# Mutating a minibinder against a Campylobacterales cupin domain

Our target is a cupin type-2 domain-containing protein from Campylobacterales.

Target sequence: MEKIVWQNDVFNGVTIAKLFDGPHSKEIRINLEKGAQMKEHKAPGAIMVQVLSGKVDFSVGNENVILGALDMITLEPNVMHALTALENSIVRLSLSKNDDVSRVFRVLKS

Starting binder sequence: HHHRSRREIILEALKEALMEQFEDYGFFIFAIFESALENAERRGGGRRRREEIIEEMMDFAEDFYEDFEEAMEELQ

Folding the sequences together gives this model.
């Protein structure tokens, strides 16, 4: 049994830390300083993004969703997204572990 | 070639280490660090903050630091 401490009060642009590598997911903490931006990009697998504290404007396609503390959004593989921190924010990023066929094709084409 | 900067060597090695550690997600993680670098430039933090971000990336990437130190010793 291992306790993972997510709290971190250091905010300087965008910072990340790998906190856990489990059987089903990798767990990453992202600290976003107010006004920090992450430009549009995508992940090759399903991800979950949870705001642990603060407030984030999360953009997918033509939609924006405001995520406050404890709110979470899920994204399918290859969905383009961007975000802006409206406040100093601590974000949990969960990277799913799976053997997706589309993921295999993308690797082979590279 | 022999004139490639130390920084370029570091960034290339970091990308490879992230691809090994995170597999398919490697480029996604690298993109997050690129966002960190872009935010540092926009805020006027400049070179010092960018160096700190690269150091954070090196700490984030498993086994990179040992390989980097070995490579840097060869350049000496």
């Amino acid at each position: 049994m291992e306790k993972i401490v997510w709290q971190n009060d250091v905010f300087n642009g965008v910072t990340i830390a790998k906190l856990f590598d489990g059987p089903h997911s990798k767990e990453i903490r992202i600290n976003l300083e107010k006004g920090a931006q992450m430009k549009e990009h995508k992940a090759p697998g399903a991800i979950m993004v949870q705001v642990l504290s603060g407030k984030v404007d999360f953009s997918v396609g033509n939609e924006n969703v405001i995520l406050g503390a404890l709110d979470m959004i899920t994204l399918e593989p290859n969905v383009m997204h961007a975000l802006t921190a409206l406040e100093n924010s601590i974000v949990r990023l969960s990277l799913s572990k799976n053997d997706d066929v589309s993921r295999v094709f993308r690797v082979l084409k590279s | 070639h022999h004139h490639r900067s130390r920084r370029e060597i570091i960034l290339e090695a970091l990308k490879e280490a992230l691809m090994e550690q995170f597999e398919d997600y490697g480029f996604f993680i690298f993109a997050i660090f690129e966002s960190a670098l872009e935010n540092a430039e926009r805020r006027g933090g400049g070179r010092r903050r960018r160096e700190e971000i690269i150091e954070e990336m090196m700490d984030f990437a498993e086994d990179f630091y040992e390989d980097f130190e070995e490579a840097m010793e060869e350049l000496q």

Every structure and every change in binding you will meet here is a computer's prediction, not a measurement.

## Trial 1: Positions 25 and 36

We begin with p.Tyr25Val and p.Ala36Lys, which seem to hurt predicted binding badly. In the starting design, our reference, Tyr25 on helix 1 lies against the target's Ala43 to Gly45 loop and Leu95, and hydrogen-bonds to the target backbone. The binder's Ala36 meets the target's Val14. Valine has neither tyrosine's reach nor its hydroxyl, and lysine brings charge to a greasy contact. Either could explain why the variant finds no convincing placement.

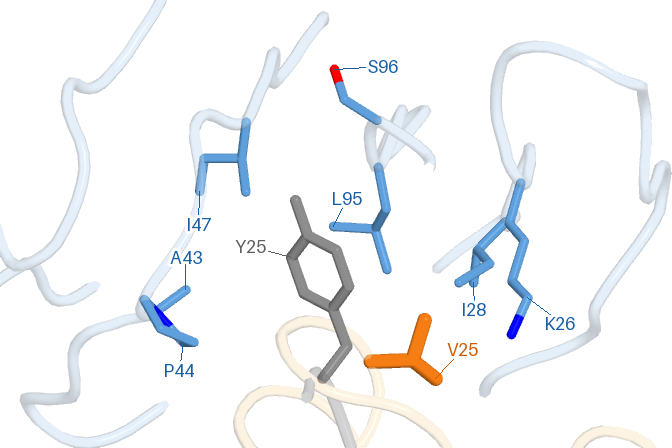
The p.Tyr25Val site near target Ala43, Pro44 and Leu95, with the old side chain gray, the new one orange and target residues blue. Only one of the repeated predictions is pictured each time, with dashes for its possible hydrogen bonds; the discussion ignores those that don't recur across predictions.

## Trial 2: Positions 35 and 62

Engineered into the reference, p.Ser35Ile and p.Glu62Trp are predicted to loosen binding sharply. The binder's small Ser35 sits against the target's Met38, while Glu62, on helix 2, forms a salt bridge with target Lys18. Isoleucine may crowd the first site, and tryptophan cannot pair with a charge in the same way. The model no longer settles on a complex.

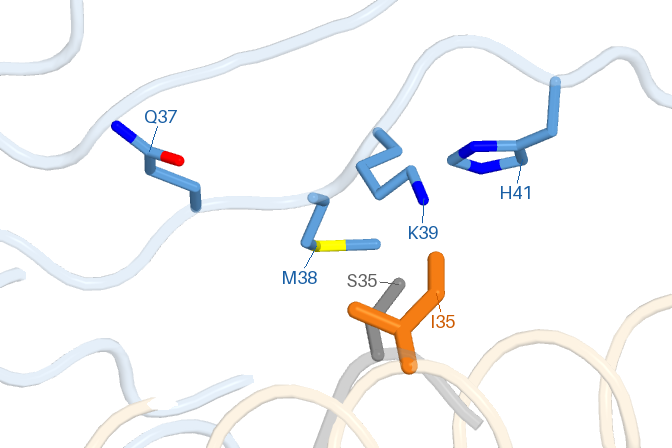
The p.Ser35Ile mutation, laid onto the earlier pose beside target Met38 and Lys39.

## Trial 3: Positions 28 and 32

It seems that the variant with p.Phe28Pro and p.Ile32Asp binds far less strongly in the model, with no dependable docking. The binder's Phe28 nestles among target His41, Ala43, Leu93 and Leu95, and its Ile32 covers target Ile16 and Met38. Proline disrupts helices and aspartate is costly to bury, so both are plausible culprits.

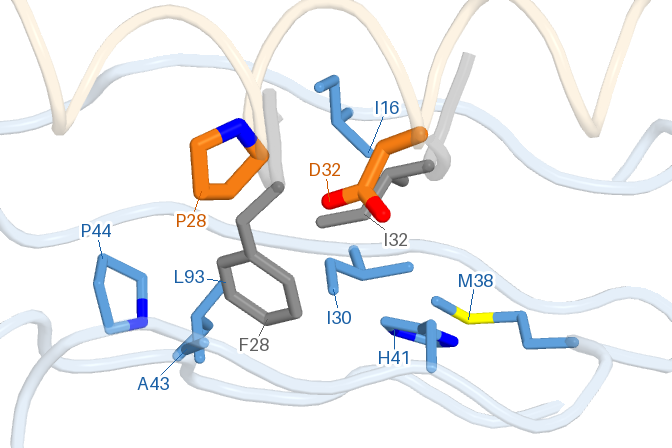
Mutations p.Phe28Pro and p.Ile32Asp on the earlier pose, near target Ile16, Met38, His41 and Leu93.

## Trial 4: Positions 22, 33, 38 and 60

Together, p.Phe22Tyr, p.Phe33Glu, p.Glu38Gly and p.Phe60Tyr seem to hurt predicted binding severely. The binder's Phe22, Phe33 and Phe60 cover a surface that includes target Ile16 and Ile28, and its Glu38 pairs with target Lys39. We have made a hydrophobic face more polar and removed a salt bridge. With no reliable structure, we cannot divide the blame.

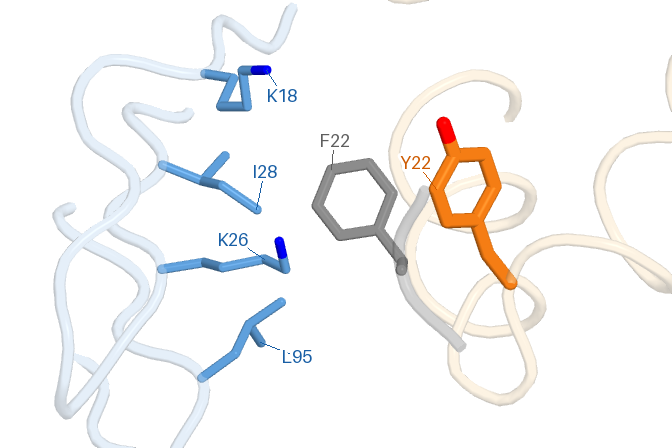
The p.Phe22Tyr mutation on the earlier pose, near target Lys26, Ile28 and Leu95.

## Trial 5: Positions 21 and 24

Engineered into the reference, p.Gln21Tyr and p.Asp24Glu tighten predicted binding. Gln21 offers a backbone hydrogen bond to target Lys26. Tyrosine instead rests against target Pro44, Lys97 and Asn98 and hydrogen-bonds to the backbone of Ser96. The longer Glu24 keeps aspartate's contact with target Pro44 and adds a salt bridge to target Lys42.

Notice that the binder also shifts. Its Phe22 leaves the interface, while its Arg7, Ile10 and Leu11 reach Leu108 on the target's helix. We cannot credit either mutation alone, and we carry both into the new reference.

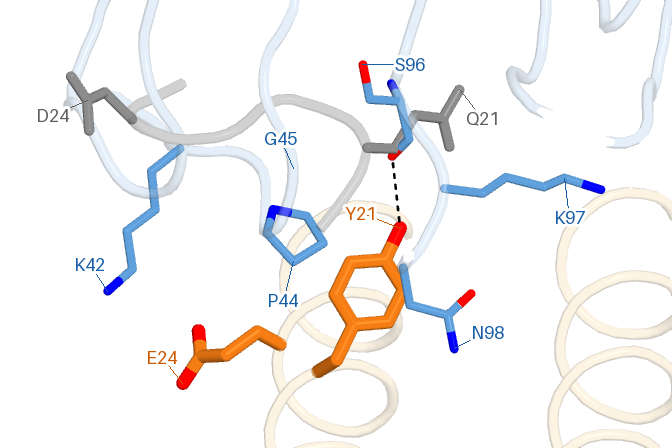
Mutations p.Gln21Tyr and p.Asp24Glu, with the old binder laid onto the new pose near target Lys42, Pro44, Ser96 and Asn98.

## Trial 6: Position 24

It seems that the p.Glu24Tyr variant binds much more weakly than the reference, and the prediction yields no trustworthy complex. The binder's glutamate lies on target Pro44 and pairs with target Lys42. A bulky, neutral ring may suit this loop poorly, given that both acidic side chains fit here.

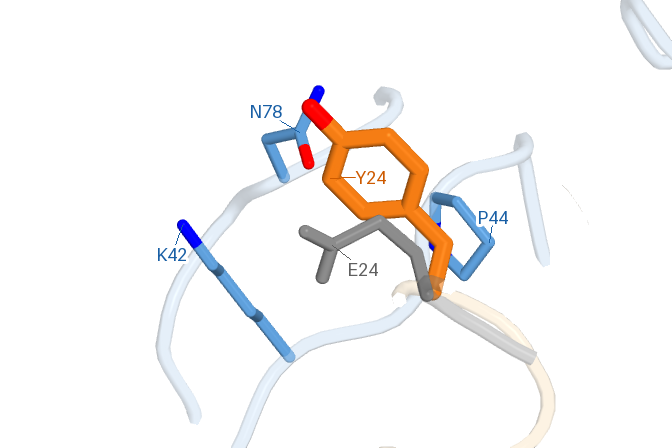
The p.Glu24Tyr site with target Lys42, Pro44 and Asn78.

## Trial 7: Position 71

The p.Ala71Leu change seems to hurt predicted binding. Alanine, on helix 2, has no lasting contact, whereas leucine reaches target Phe105. But the binder loses its hydrogen bonds from Arg7 to target Leu108 and from Tyr21 to target Ser96. The added packing apparently does not pay for the disturbance elsewhere.

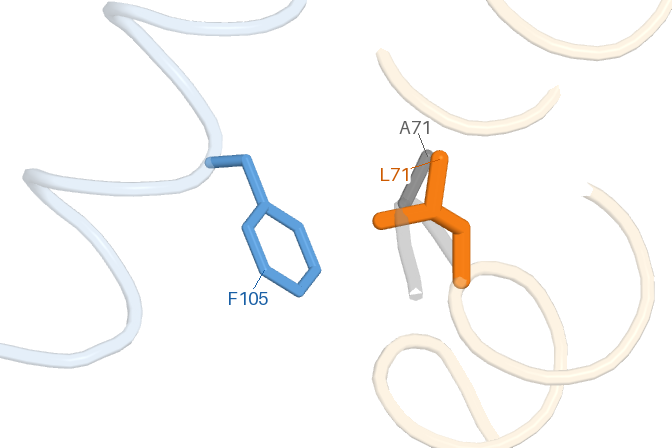
The p.Ala71Leu site beside target Phe105.

## Trial 8: Positions 7 and 21

Engineered into the reference, p.Arg7Lys and p.Tyr21Val greatly loosen modelled binding. Lysine drops arginine's hydrogen bond to the backbone of target Leu108, and valine retains none of tyrosine's contacts around target Pro44 and Ser96. The binder moves, and its Ile10, Leu11 and Leu14 lose packing against the target's helix. That suggests one or both original residues help hold this arrangement.

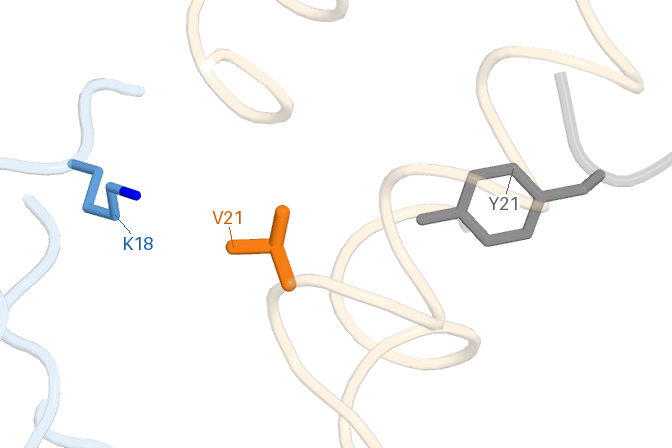
The p.Tyr21Val site, with the old binder laid onto the new pose and target Lys18 drawn.

## Trial 9: Position 33

It seems that the p.Phe33Tyr variant binds less strongly than the reference in the prediction. Either ring touches target Ile16. Farther away, some contacts form while others disappear, including the binder's Leu14 against target Phe105. Perhaps a hydroxyl is unwelcome on this nonpolar surface, but the local contacts do not explain the loss.

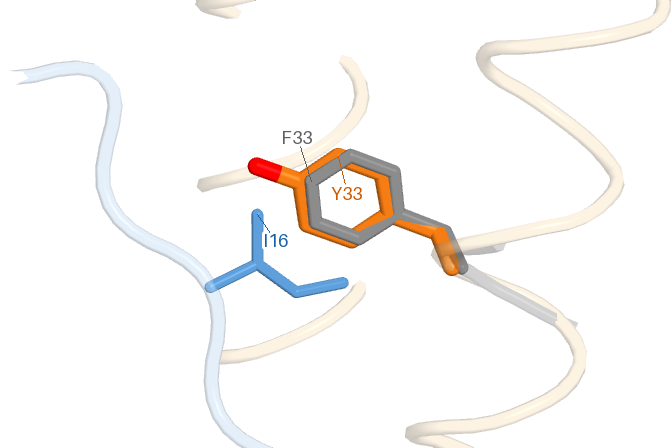
The p.Phe33Tyr site next to target Ile16.

## Trial 10: Positions 32 and 63

The pairing of p.Ile32Pro with p.Asp63Ser seems to hurt predicted binding heavily, leaving the binder's position unresolved. Its Ile32 touches target Ile16, Met38 and His41, and proline probably distorts helix 1 right there. Serine relieves the binder's Asp63 repulsion with target Asp21, but also gives up a salt bridge to target Lys18.

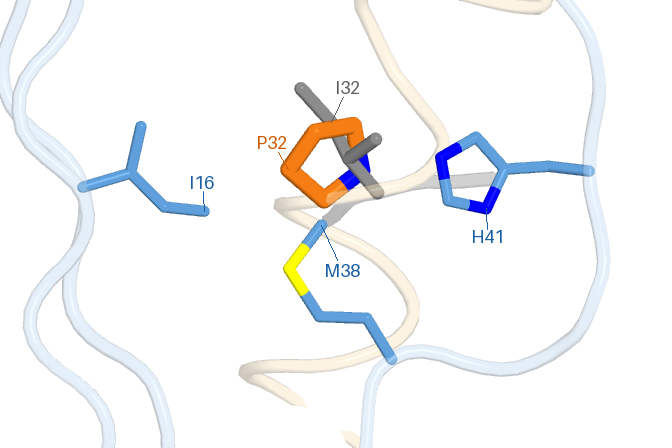
The p.Ile32Pro site among target Ile16, Met38 and His41.

## Trial 11: Positions 28 and 56

Engineered into the reference, p.Phe28Met and p.Glu56Thr are expected to loosen binding drastically, and no credible complex emerges. Methionine is hydrophobic, but it may not replace a flat ring between target His41, Pro44 and Leu93. Threonine is also shorter than the binder's Glu56, which hydrogen-bonds to the backbone of target Lys18, so we have two suspects.

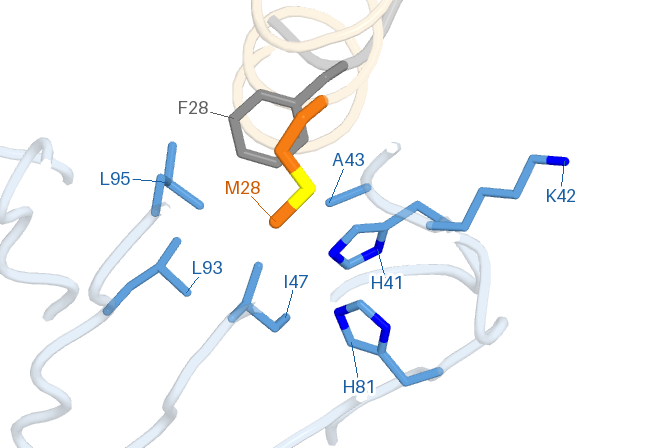
The p.Phe28Met site, surrounded by target His41, Ala43, Leu93 and Leu95.

## Trial 12: Positions 7 and 22

It seems that the variant with p.Arg7Glu and p.Phe22Tyr binds less strongly in the model. Glutamate loses arginine's bond to target Leu108, while Tyr22 finds target Lys26, a contact phenylalanine lacks in the reference. The binder shifts, bringing its Tyr25 onto target Ala43 and Gly45 but giving up packing on target Val104 and Leu108. As in trial 8, a weaker prediction accompanies a retreat from that helix.

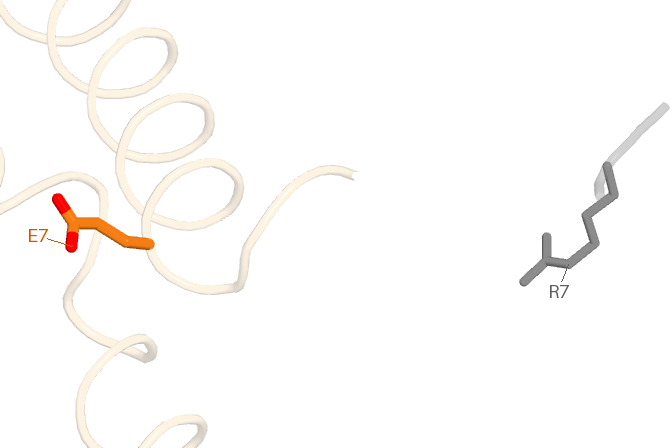
The p.Arg7Glu site, with the old binder laid onto the new pose and no target residue near enough to draw.

## Trial 13: Position 17

The p.Ala17Asn change seems to help predicted binding. Alanine on helix 1 only grazes target Val101. Asparagine sits against that valine and hydrogen-bonds to target Asn98, so its amide appears to suit this partly polar spot. Although the binder's Ile32 leaves target His41 and its Glu56 loses a hydrogen bond, this variant becomes our reference.

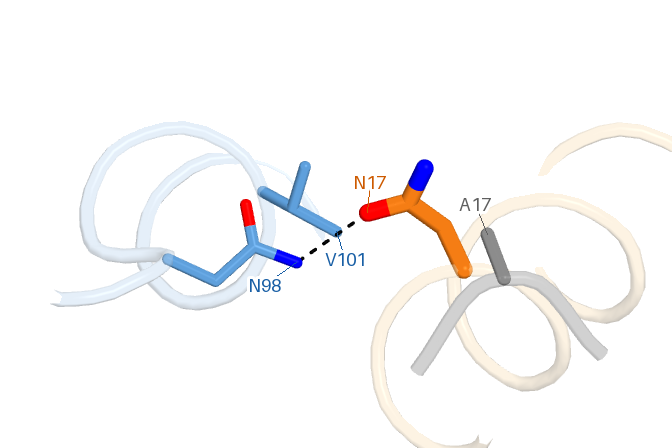
The p.Ala17Asn site with target Asn98 and Val101.

## Trial 14: Positions 24 and 60

Engineered into the reference, p.Glu24Leu and p.Phe60Asn loosen predicted binding dramatically, and the docking becomes uncertain. Leucine cannot form the salt bridge to target Lys42. Small, polar asparagine is unlikely to cover target Ile16, Ala17, Lys18 and Ile28 as the binder's Phe60 does. Either loss may contribute.

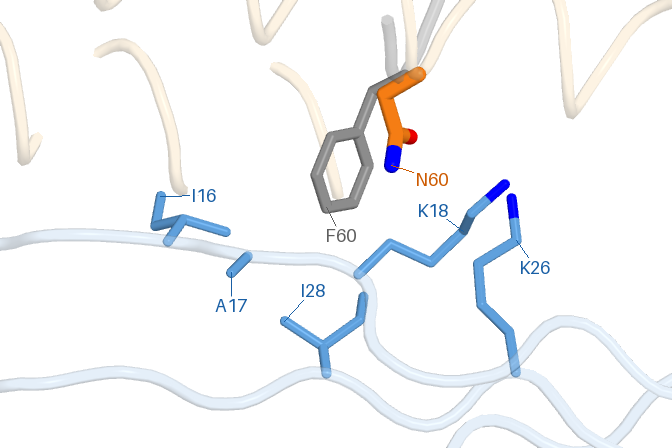
The p.Phe60Asn site near target Ile16, Lys18 and Ile28.

## Trial 15: Positions 14, 25, 60 and 74

It seems that the variant with p.Leu14Ser, p.Tyr25Arg, p.Phe60Tyr and p.Glu74Leu binds far more weakly in the model, which cannot place it reliably. Serine removes hydrophobic bulk facing target Val101, Val104 and Phe105. Arginine brings positive charge toward target Lys26, tyrosine adds a hydroxyl near target Ile28, and leucine forfeits a salt bridge to target Arg106. None is tested alone.

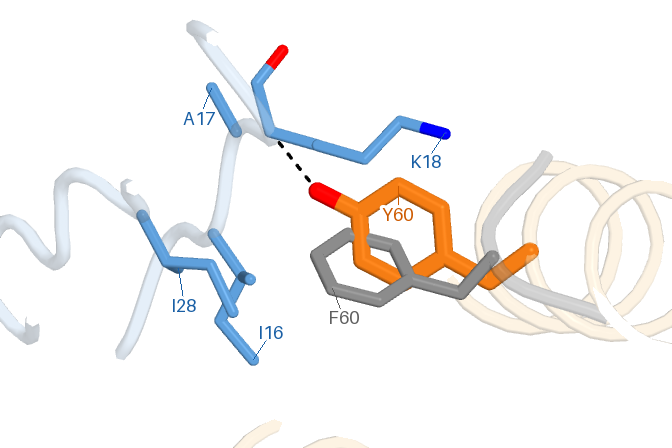
The p.Phe60Tyr site alongside target Ile16, Ala17, Lys18 and Ile28.

## Trial 16: Positions 39, 60, 74 and 75

Combined, p.Asn39His, p.Phe60Ile, p.Glu74Ile and p.Leu75Tyr seem to hurt predicted binding a great deal. The binder's His39 keeps asparagine's contacts, including the hydrogen bond to target Gln37, and its Tyr75 still touches target Phe105. Its Ile74, however, gives up target Arg106 and merely brushes Lys109, while its Ile60 retains only target Lys18. Uncovering target Ile16 and Ile28 is a plausible cause, though the binder's Tyr21 also loses its hydrogen bond.

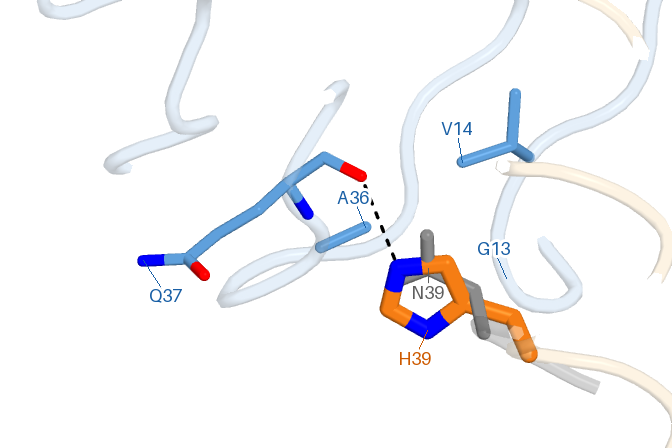
The p.Asn39His site with target Gly13, Val14, Ala36 and Gln37.

## Trial 17: Positions 32, 61, 64 and 74

Engineered into the reference, p.Ile32Met, p.Ala61Leu, p.Phe64Ala and p.Glu74Met tighten predicted binding. The binder's Met32 preserves the hydrophobic contact with target Ile16 and Met38, and neighboring Ala31 now meets target His41. Its Met74 trades the salt bridge with target Arg106 for packing on Phe105. Binder positions 61 and 64 have no persistent target contact before or after, so any effect there is probably indirect.

We keep all four without knowing which matters most. The binder's Glu24 loses its salt bridge here, so that pairing appears dispensable.

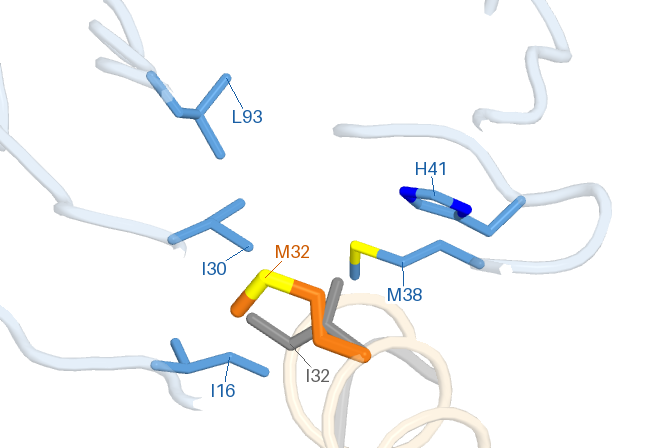
The p.Ile32Met site among target Ile16, Met38, His41 and Leu93.

## What this target asks of a binder

The best design combines the mutations from trials 5, 13 and 17. It is predicted to bind far more strongly than the start, with a confidently modelled interface.

Final binder sequence: HHHRSRREIILEALKENLMEYFEEYGFFIFAMFESALENAERRGGGRRRREEIIEEMMDFLEDAYEDFEEAMEMLQ

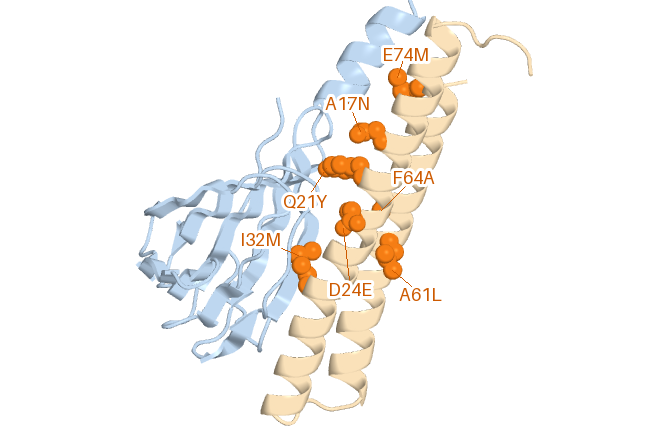
The final complex, with the target pale blue, the binder pale orange and side chains that differ from the start as orange spheres.

So what do the predictions favor? At the center, they favor aromatic binder residues: Tyr25 and Phe28 against the target's Pro44 and Leu95, and Phe33 and Phe60 over its Ile16. Binder position 32 suits a hydrophobic, helix-compatible side chain such as isoleucine or methionine. Most of this evidence comes from combined mutations, so hold individual assignments loosely.

Toward the target's Ser96 and Asn98, they favor side chains that both pack and hydrogen-bond, as the binder's Tyr21 and Asn17 do. The target's helix takes nonpolar contacts from the binder's Ile10, Leu14, Met74 and Leu75. Around the edges, the binder's Glu34 and Glu38 pair with target Lys39, and its Asp63 with target Lys18.

The predictions argue against proline in helix 1, against stripping or polarizing the hydrophobic face, and against tyrosine at binder positions 24 and 33. They also caution against adding bulk merely to gain a contact, as at binder position 71, when established contacts may be lost in exchange.